# Nanobody substitutions against the QdtA cupin domain protein

The target was a bacterial protein containing a sugar 3,4-ketoisomerase QdtA cupin domain, and the sequence may cover only one domain.

Target sequence: MTPSKKLDPKTVVQLPAPFRDDRGMIQNLVDLPLGSALVIHSKKGAVRGNHYHKTDFHYSWLHSGRMIYAHRPVGSTEAPQQWIITPGTLFYSPPMFEHVMVFTEDSVLFVVARNDRHAPDYEADIVRIPPMKVSPEQ

The site consisted mostly of loops and adjoining strands. It included the target's basic K54 and R114 and a largely nonpolar surface formed by F57, P73, V74, P94, P95, M96 and F97.

Starting nanobody (VHH, 117 residues): QLQLVESGGGLVQAGGSLRLSCTASGSTDAAGWFRQGPGKEREFVAVISDDGDFTYYVDSVKGRFTISRDNAKNTLYLQMNSLKSEDTAVYYCAAPNDSTGEGSLYWGKGTRVTVSS

Here is the predicted structure of the unmutated complex.
């Protein structure tokens, strides 16, 4: 019997130390069963998200650029928590959290998701919301 | 049209434990618990994925509260251990509601938890 894995990650994920040798390095990111992976190229000023997922979750790794990630639980009226995301950062978007990504530089983001993006019900999992207010960088 | 009914609230001394239940009238996707303390806005407590394999907690309850679900019974649970006076609140279960759009949730009517010193 394979036990279910219960995860309780922080939004900004603590990554393990990379493996290094004379050939370079390997940075482990995620060791979970996952349904899909994608690369997002976003121009400076792009805004993505403004939705929540009913079942899906994402781990997102910023390869290059700079962005603000913000989220809050569905139903909250408080200002969202937000983070400045820089290259090498892995961050987590849980289900039932409204979230938004604001790209402050041209960026390349690698994303892995629980759900299969090609499944017929993938779009039914997404609930769009009005644009979230995000405070600018200081 | 999903109905959610919480139960298991009550009066408990600090350091004690309670287990809350939420029975749904049908299957849900991800589901969660929220709470509203006296004079406070409703706040997030915990969420669990539809299959139960992923959870996320507000920092103030990590290590003390455990969310779980039994999908055969359409029931969501919150095990609350090492209770503190600041845990005093009405606890609500919630599930996604896409029938009205705009990010709404189905809500239960709540169950009251009072933690006494």
């Amino acid at each position: 019997m394979t036990p279910s894995k219960k995860l309780d990650p922080k939004t900004v994920v603590q990554l393990p130390a990379p493996f290094r040798d004379d050939r370079g390095m390997i940075q482990n990111l995620v060791d979970l069963p996952l349904g899909s992976a994608l690369v997002i190229h976003s121009k400076k000023g792009a805004v993505r998200g403004n939705h929540y997922h009913k079942t899906d979750f994402h781990y997102s790794w910023l390869h290059s650029g700079r962005m603000i990630y913000a989220h809050r639980p569905v139903g909250s009226t408080e200002a969202p928590q937000q983070w400045i995301i820089t290259p090498g950062t892995l961050f987590y978007s849980p289900p039932m959290f409204e979230h938004v990504m604001v790209f402050t530089e041209d960026s390349v983001l690698f994303v892995v998701a629980r759900n299969d993006r090609h499944a017929p019900d993938y779009e039914a999992d997404i609930v769009r919301i009005p644009p979230m207010k995000v405070s600018p960088e200081q | 049209q999903l109905q959610l009914v919480e139960s298991g609230g009550g009066l408990v001394q600090a350091g004690g434990s309670l287990r809350l239940s939420c029975t749904a009238s049908g299957s849900t996707d991800a589901a969660g618990w929220f709470r509203q303390g006296p004079g406070k806005e409703r706040e997030f407590v915990a969420v669990i994925s539809d299959d139960g394999d992923f959870t996320y907690y507000v920092d103030s309850v990590k290590g003390r509260f455990t969310i779980s679900r039994d999908n055969a019974k359409n029931t969501l649970y919150l095990q609350m251990n090492s209770l503190k006076s600041e845990d005093t609140a009405v606890y609500y279960c919630a599930a996604p509601n896409d029938s009205t759009g705009e990010g709404s949730l189905y809500w239960g009517k709540g169950t009251r938890v009072t933690v006494s010193s």

All structures and binding outcomes here were computed rather than measured. Numbering is sequential along each chain and follows no antibody scheme. Each variant was made from the incumbent, meaning the best design at that point.

## CDR3 and the framework near target M96 and K54

Had G32→R and P96→A been adopted, the result was predicted to bind far worse than the starting design, which stayed the incumbent. Binder G32, just after CDR1, had only grazed target M96, while P96 in CDR3 had packed against target K54 and M96. The variant could not be placed reliably. Arginine may have been too large for the space left by glycine, or alanine may have loosened CDR3, but the effects could not be separated.

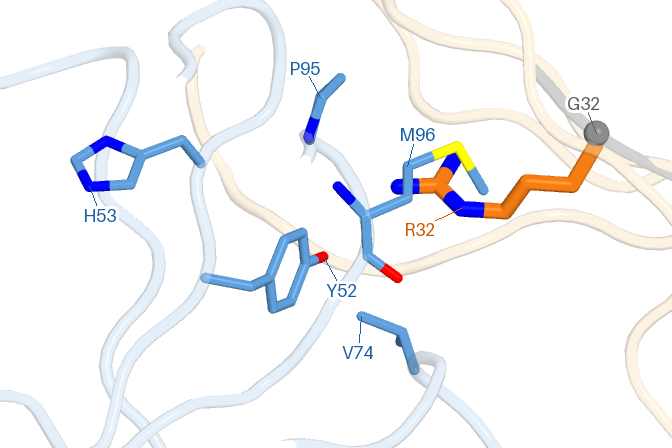
G32→R is laid onto the earlier pose near target Y52, H53, V74, P95 and M96, with the old side chain gray, the new one orange and target residues blue. Dashes in these pictures mark polar contacts in a single prediction; some don't hold up in repeat predictions, and the text doesn't count them.

Taken as a pair, D98→S and E102→K appeared roughly neutral for predicted binding and were not kept. In CDR3, D98 had formed a salt bridge with target K54, and E102 had rested on target P130. Serine only brushed K54 and lysine only brushed target V127, while binder K62 gained packing against target D8. Neither acidic side chain seemed essential.

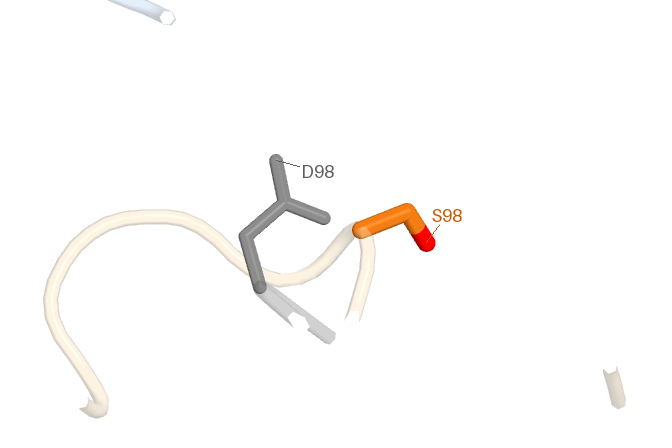
D98→S is shown with the old binder laid onto the new pose and no target residue near enough to draw.

Following P96→E, the complex was predicted to be less stable, so proline stayed. Its packing against target K54 and M96 gave way to an uncertain binding position. Glutamate might have paired with the lysine, but proline's compact nonpolar ring and constrained backbone probably suited this spot better than a flexible, charged side chain.

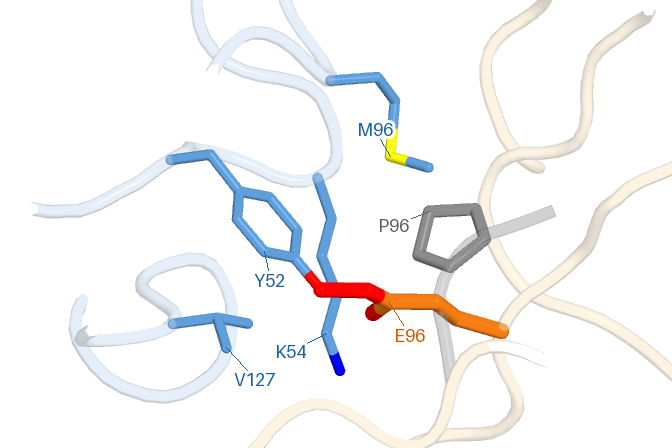
P96→E is shown with target Y52, K54, M96 and V127.

Benchmarked against the incumbent, the variant with E102→D and L105→I ranked higher for predicted binding, and both substitutions were carried forward. Binder residue 102 exchanged its packing on target P130 for a glancing contact with V127. Near the end of CDR3, L105 had lain against target V74 and M96, whereas isoleucine kept only V74. Elsewhere, binder G103 gained a backbone hydrogen bond to target Y52, and binder K62 packed against target D8. Since neither new side chain added packing, the benefit may have come from a better seated loop, with the credit unresolved between them.

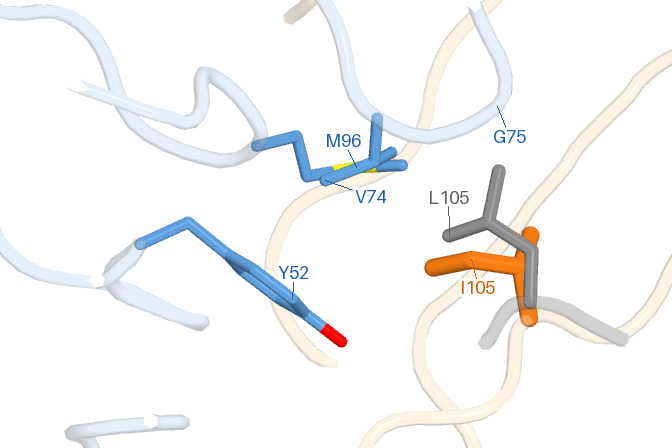
L105→I is shown with target Y52, V74, G75 and M96.

## CDR2 near target F57, and the middle of CDR3

For F54→I, the predicted consequence for complex formation was a loss, and the incumbent stood. Binder F54 in CDR2 had nestled among target L7, P9, F57 and Y92, while isoleucine reached F57 and R114. Hydrogen bonds from binder G52 to target K6 and from binder T55 to the backbone of target L7 also disappeared. The broad aromatic ring probably filled this hydrophobic patch better and helped hold CDR2 against the target's N-terminal segment.

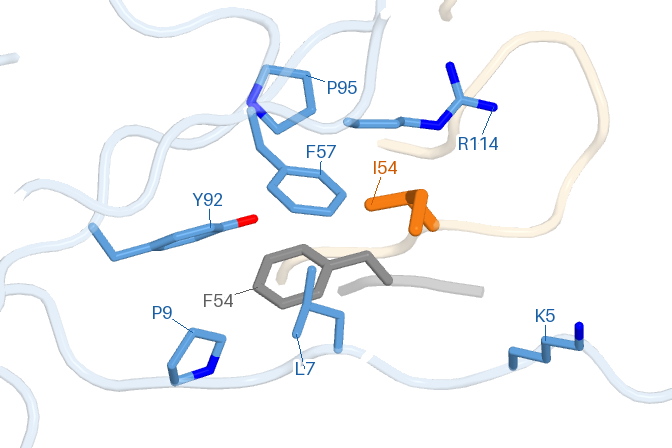
F54→I is shown with target K5, L7, P9, F57, Y92, P95 and R114.

Had T100→S gone ahead, the result was expected to roughly match the incumbent as a binder, so threonine was retained. This CDR3 residue had no consistent target contact, and serine only skimmed target K54. Removing a methyl group at the edge of the interface apparently mattered little.

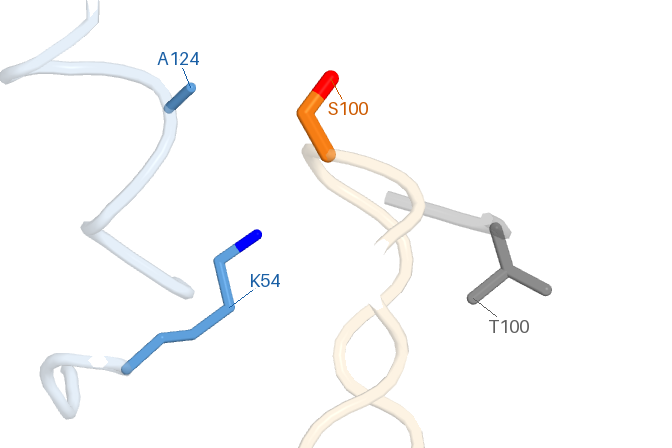
T100→S is shown near target K54 and A124, with the old binder laid onto the new pose.

## CDR1 and the base of CDR3

Taken together, D29→T and A94→P appeared to disfavor predicted binding strongly and were dropped. Binder D29 in CDR1 had packed against target K54 and T55, and A94, at the base of CDR3, had lightly touched target M96. No dependable arrangement emerged for the variant. Proline lacks a backbone amide hydrogen and may have disturbed the strand leading into CDR3, although threonine could also have contributed.

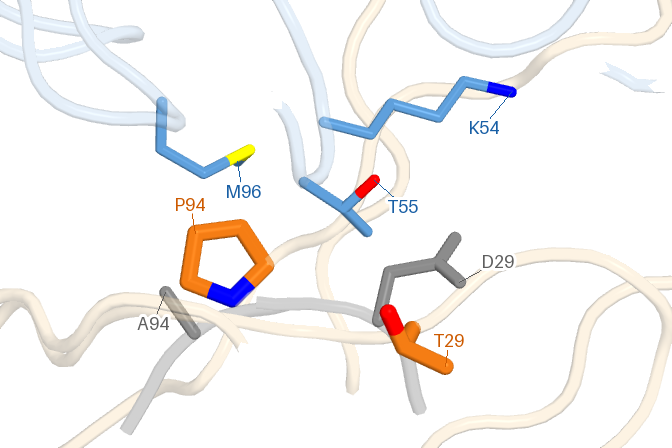
D29→T and A94→P are shown with target K54, T55 and M96.

Following A30→V, the modelled complex was less stable, and alanine stayed. Binder A30 in CDR1 had made a backbone-to-backbone hydrogen bond with target K54 while fitting against target P95 and M96. With valine, the binder's placement became uncertain. Such a close backbone approach probably left room for a methyl group but not for a branched side chain.

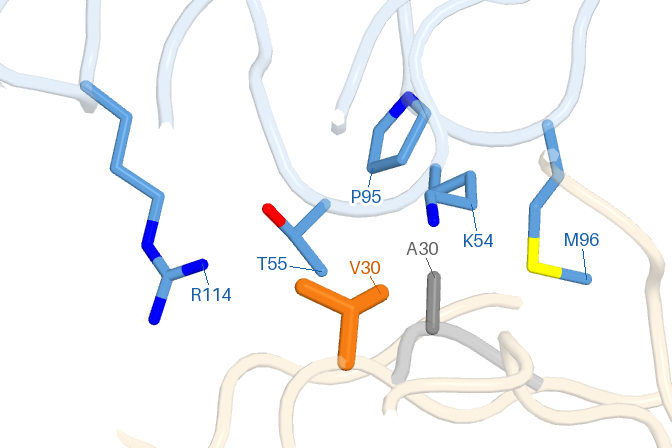
A30→V is shown with target K54, T55, P95, M96 and R114.

## The loops facing target K54, F57 and R114

Compared with the incumbent, the variant with S49→T and F54→I ranked lower for predicted binding and was set aside. Binder S49 in CDR2 had made no steady contact, whereas F54 had covered target L7, P9, F57 and Y92. The variant had no trustworthy pose. Because F54→I had already been unfavorable alone, losing the ring was a sufficient explanation, and little could be inferred about threonine.

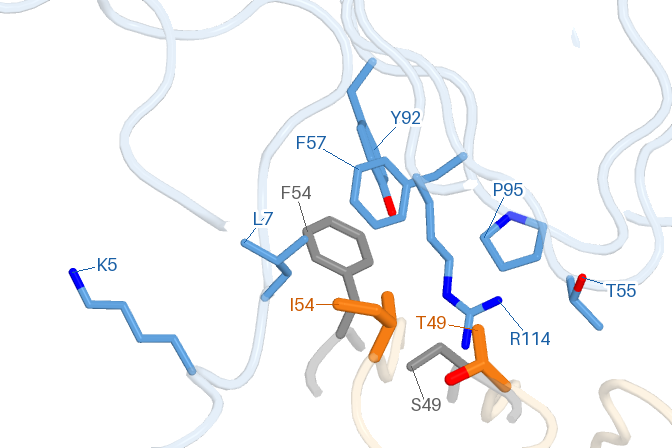
S49→T and F54→I are shown with target K5, L7, T55, F57, Y92, P95 and R114.

For S49→T with D98→P, the predicted consequence for complex formation was a gain, and this variant became the incumbent. Unlike serine, binder T49 packed against target F57, plausibly through its extra methyl group. Proline gave up the salt bridge to target K54 and scarcely touched it, but the backbones of binder N97 and S99 gained hydrogen bonds to that lysine. Binder T100 also settled against target A124. Proline may have fixed CDR3 in a shape that presented its backbone to K54, though neither substitution was tested alone.

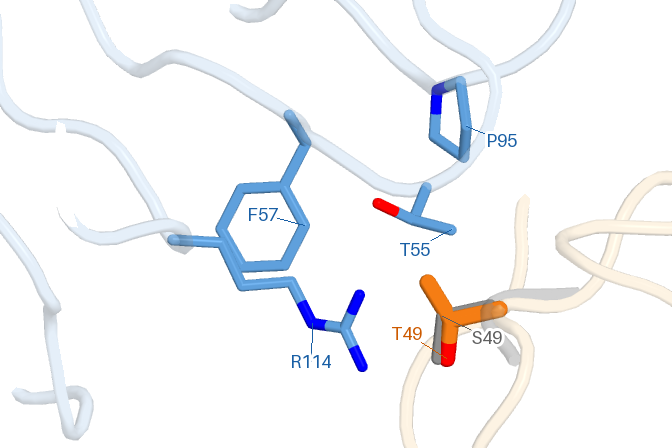
S49→T is shown with target T55, F57, P95 and R114.

With D29→L in place, the variant was predicted to outperform the incumbent by a wide margin, and it took over. Both the old and new CDR1 side chains packed against target K54 and T55, so the contact partners alone did not explain the gain. Leucine may have better matched the hydrocarbon stem of lysine and the methyl group of threonine. It would also have avoided the cost of partly burying an aspartate that formed no salt bridge.

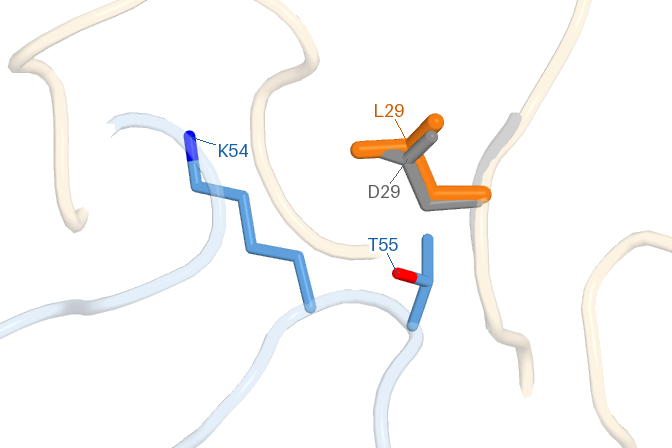
D29→L is shown with target K54 and T55.

Taken jointly, D51→R and F54→Y appeared to disfavor binding in the prediction, and neither was kept. Binder D51 in CDR2 had formed a salt bridge with target R114, and arginine put a like charge there instead. Binder F54, which in this incumbent lay against target L32 and F57, retained only F57 as tyrosine. Charge repulsion was a likely cause, but the added hydroxyl may also have fitted poorly in the nonpolar patch.

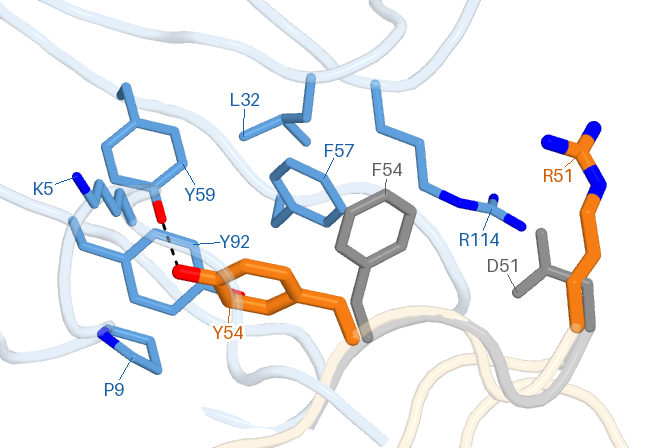
D51→R and F54→Y are shown with target K5, P9, L32, F57, Y59, Y92 and R114.

## CDR3 beside target A124

Following T100→S in this newer background, the complex was predicted to be about equally stable, and the incumbent remained. Binder T100 now packed against target A124, a helical residue that serine hardly reached. Weakening that contact had no evident cost, which suggested that it contributed little.

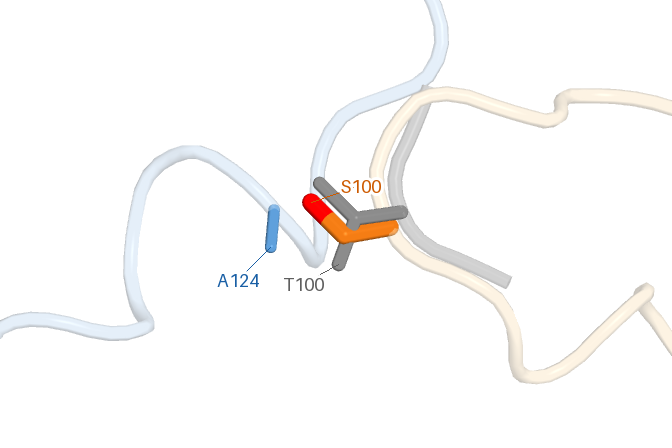
T100→S is shown with target A124.

## The CDRs around target K54, M96 and R114

Set against the incumbent, the variant with L29→Y and A30→Y ranked far lower for predicted binding and was discarded. Binder L29 had rested on target K54 and T55, while A30 had bonded to the K54 backbone and tucked against target P95 and M96. The variant found no convincing position. Adjacent tyrosines probably overcrowded CDR1, consistent with the earlier result for valine at position 30, although their separate effects were unknown.

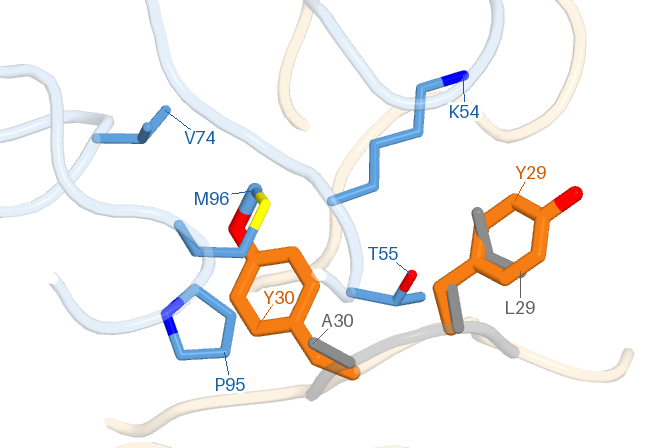
L29→Y and A30→Y are shown with target K54, T55, V74, P95 and M96.

For D51→H with P96→Q, the computed consequence for complex formation was a large loss, leaving the incumbent unchanged. Histidine, usually uncharged, was unlikely to replace the salt bridge from binder D51 to target R114. Glutamine removed the proline ring that had lain against target K54 and M96. With no reliable pose, the cause could not be assigned, but every variant that replaced binder P96 had fared worse.

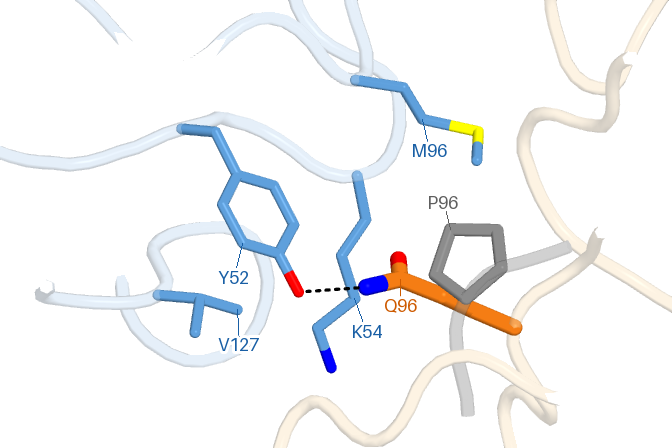
P96→Q is shown with target Y52, K54, M96 and V127.

Had L29→T and D51→W been accepted, the result was expected to bind far worse than the incumbent, so they were dropped. Binder T29 still packed against target K54 and T55 and added a hydrogen bond to the K54 backbone. W51 lay against target R114 in place of the salt bridge, and binder D53 formed its own bridge to that arginine. These new contacts apparently did not make up for losing leucine's nonpolar surface, the charge at position 51, or both.

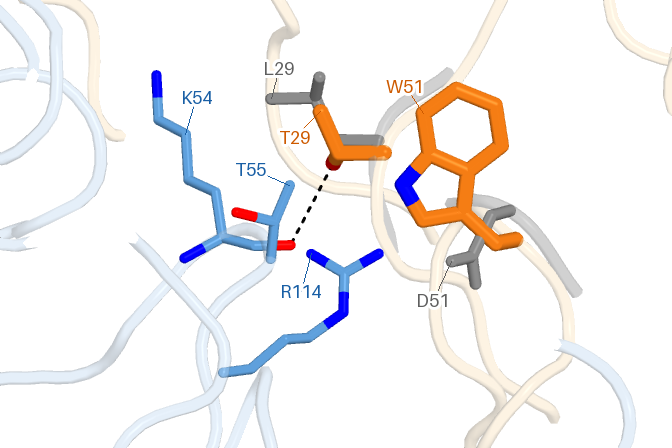
L29→T and D51→W are shown with target K54, T55 and R114.

## The whole interface

The best design carried D29→L, S49→T, D98→P, E102→D and L105→I. It was predicted to bind far better than the starting nanobody, and its interface was modelled with confidence.

Final sequence: QLQLVESGGGLVQAGGSLRLSCTASGSTLAAGWFRQGPGKEREFVAVITDDGDFTYYVDSVKGRFTISRDNAKNTLYLQMNSLKSEDTAVYYCAAPNPSTGDGSIYWGKGTRVTVSS

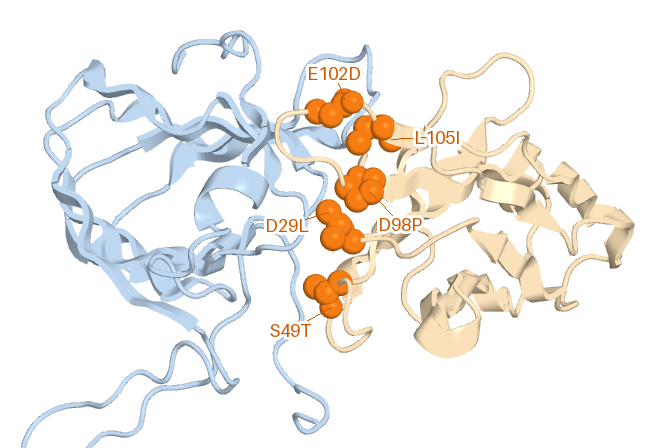
The final complex is shown with the target pale blue, the binder pale orange and the side chains that differ from the start as orange spheres.

Around target K54, the predictions favored nonpolar packing and backbone hydrogen bonds over acidic partners. On the binder, that meant leucine at 29, the clearest single gain, along with a small alanine at 30 and proline at 96, both of which also met target M96. The favored CDR3 offered its backbone to target K54 and Y52 and included P98, D102 and I105, each of which arrived as part of a pair. Binder position 100 accepted threonine or serine.

In CDR2, the favored design placed phenylalanine at 54 and threonine at 49 against target F57, with aspartates at 50 and 51 paired to target R114. Binder F34, F44, V47 and Y56 covered the nonpolar surface around target P73, P94, M96 and F97, although they, like binder D50, were never varied.

The predictions argued against enlarging binder A30, replacing P96 or exchanging F54 for isoleucine. On the less direct evidence of paired substitutions, they also favored keeping the negative charge at binder position 51 and avoiding threonine at 29, arginine at 32 and proline at 94.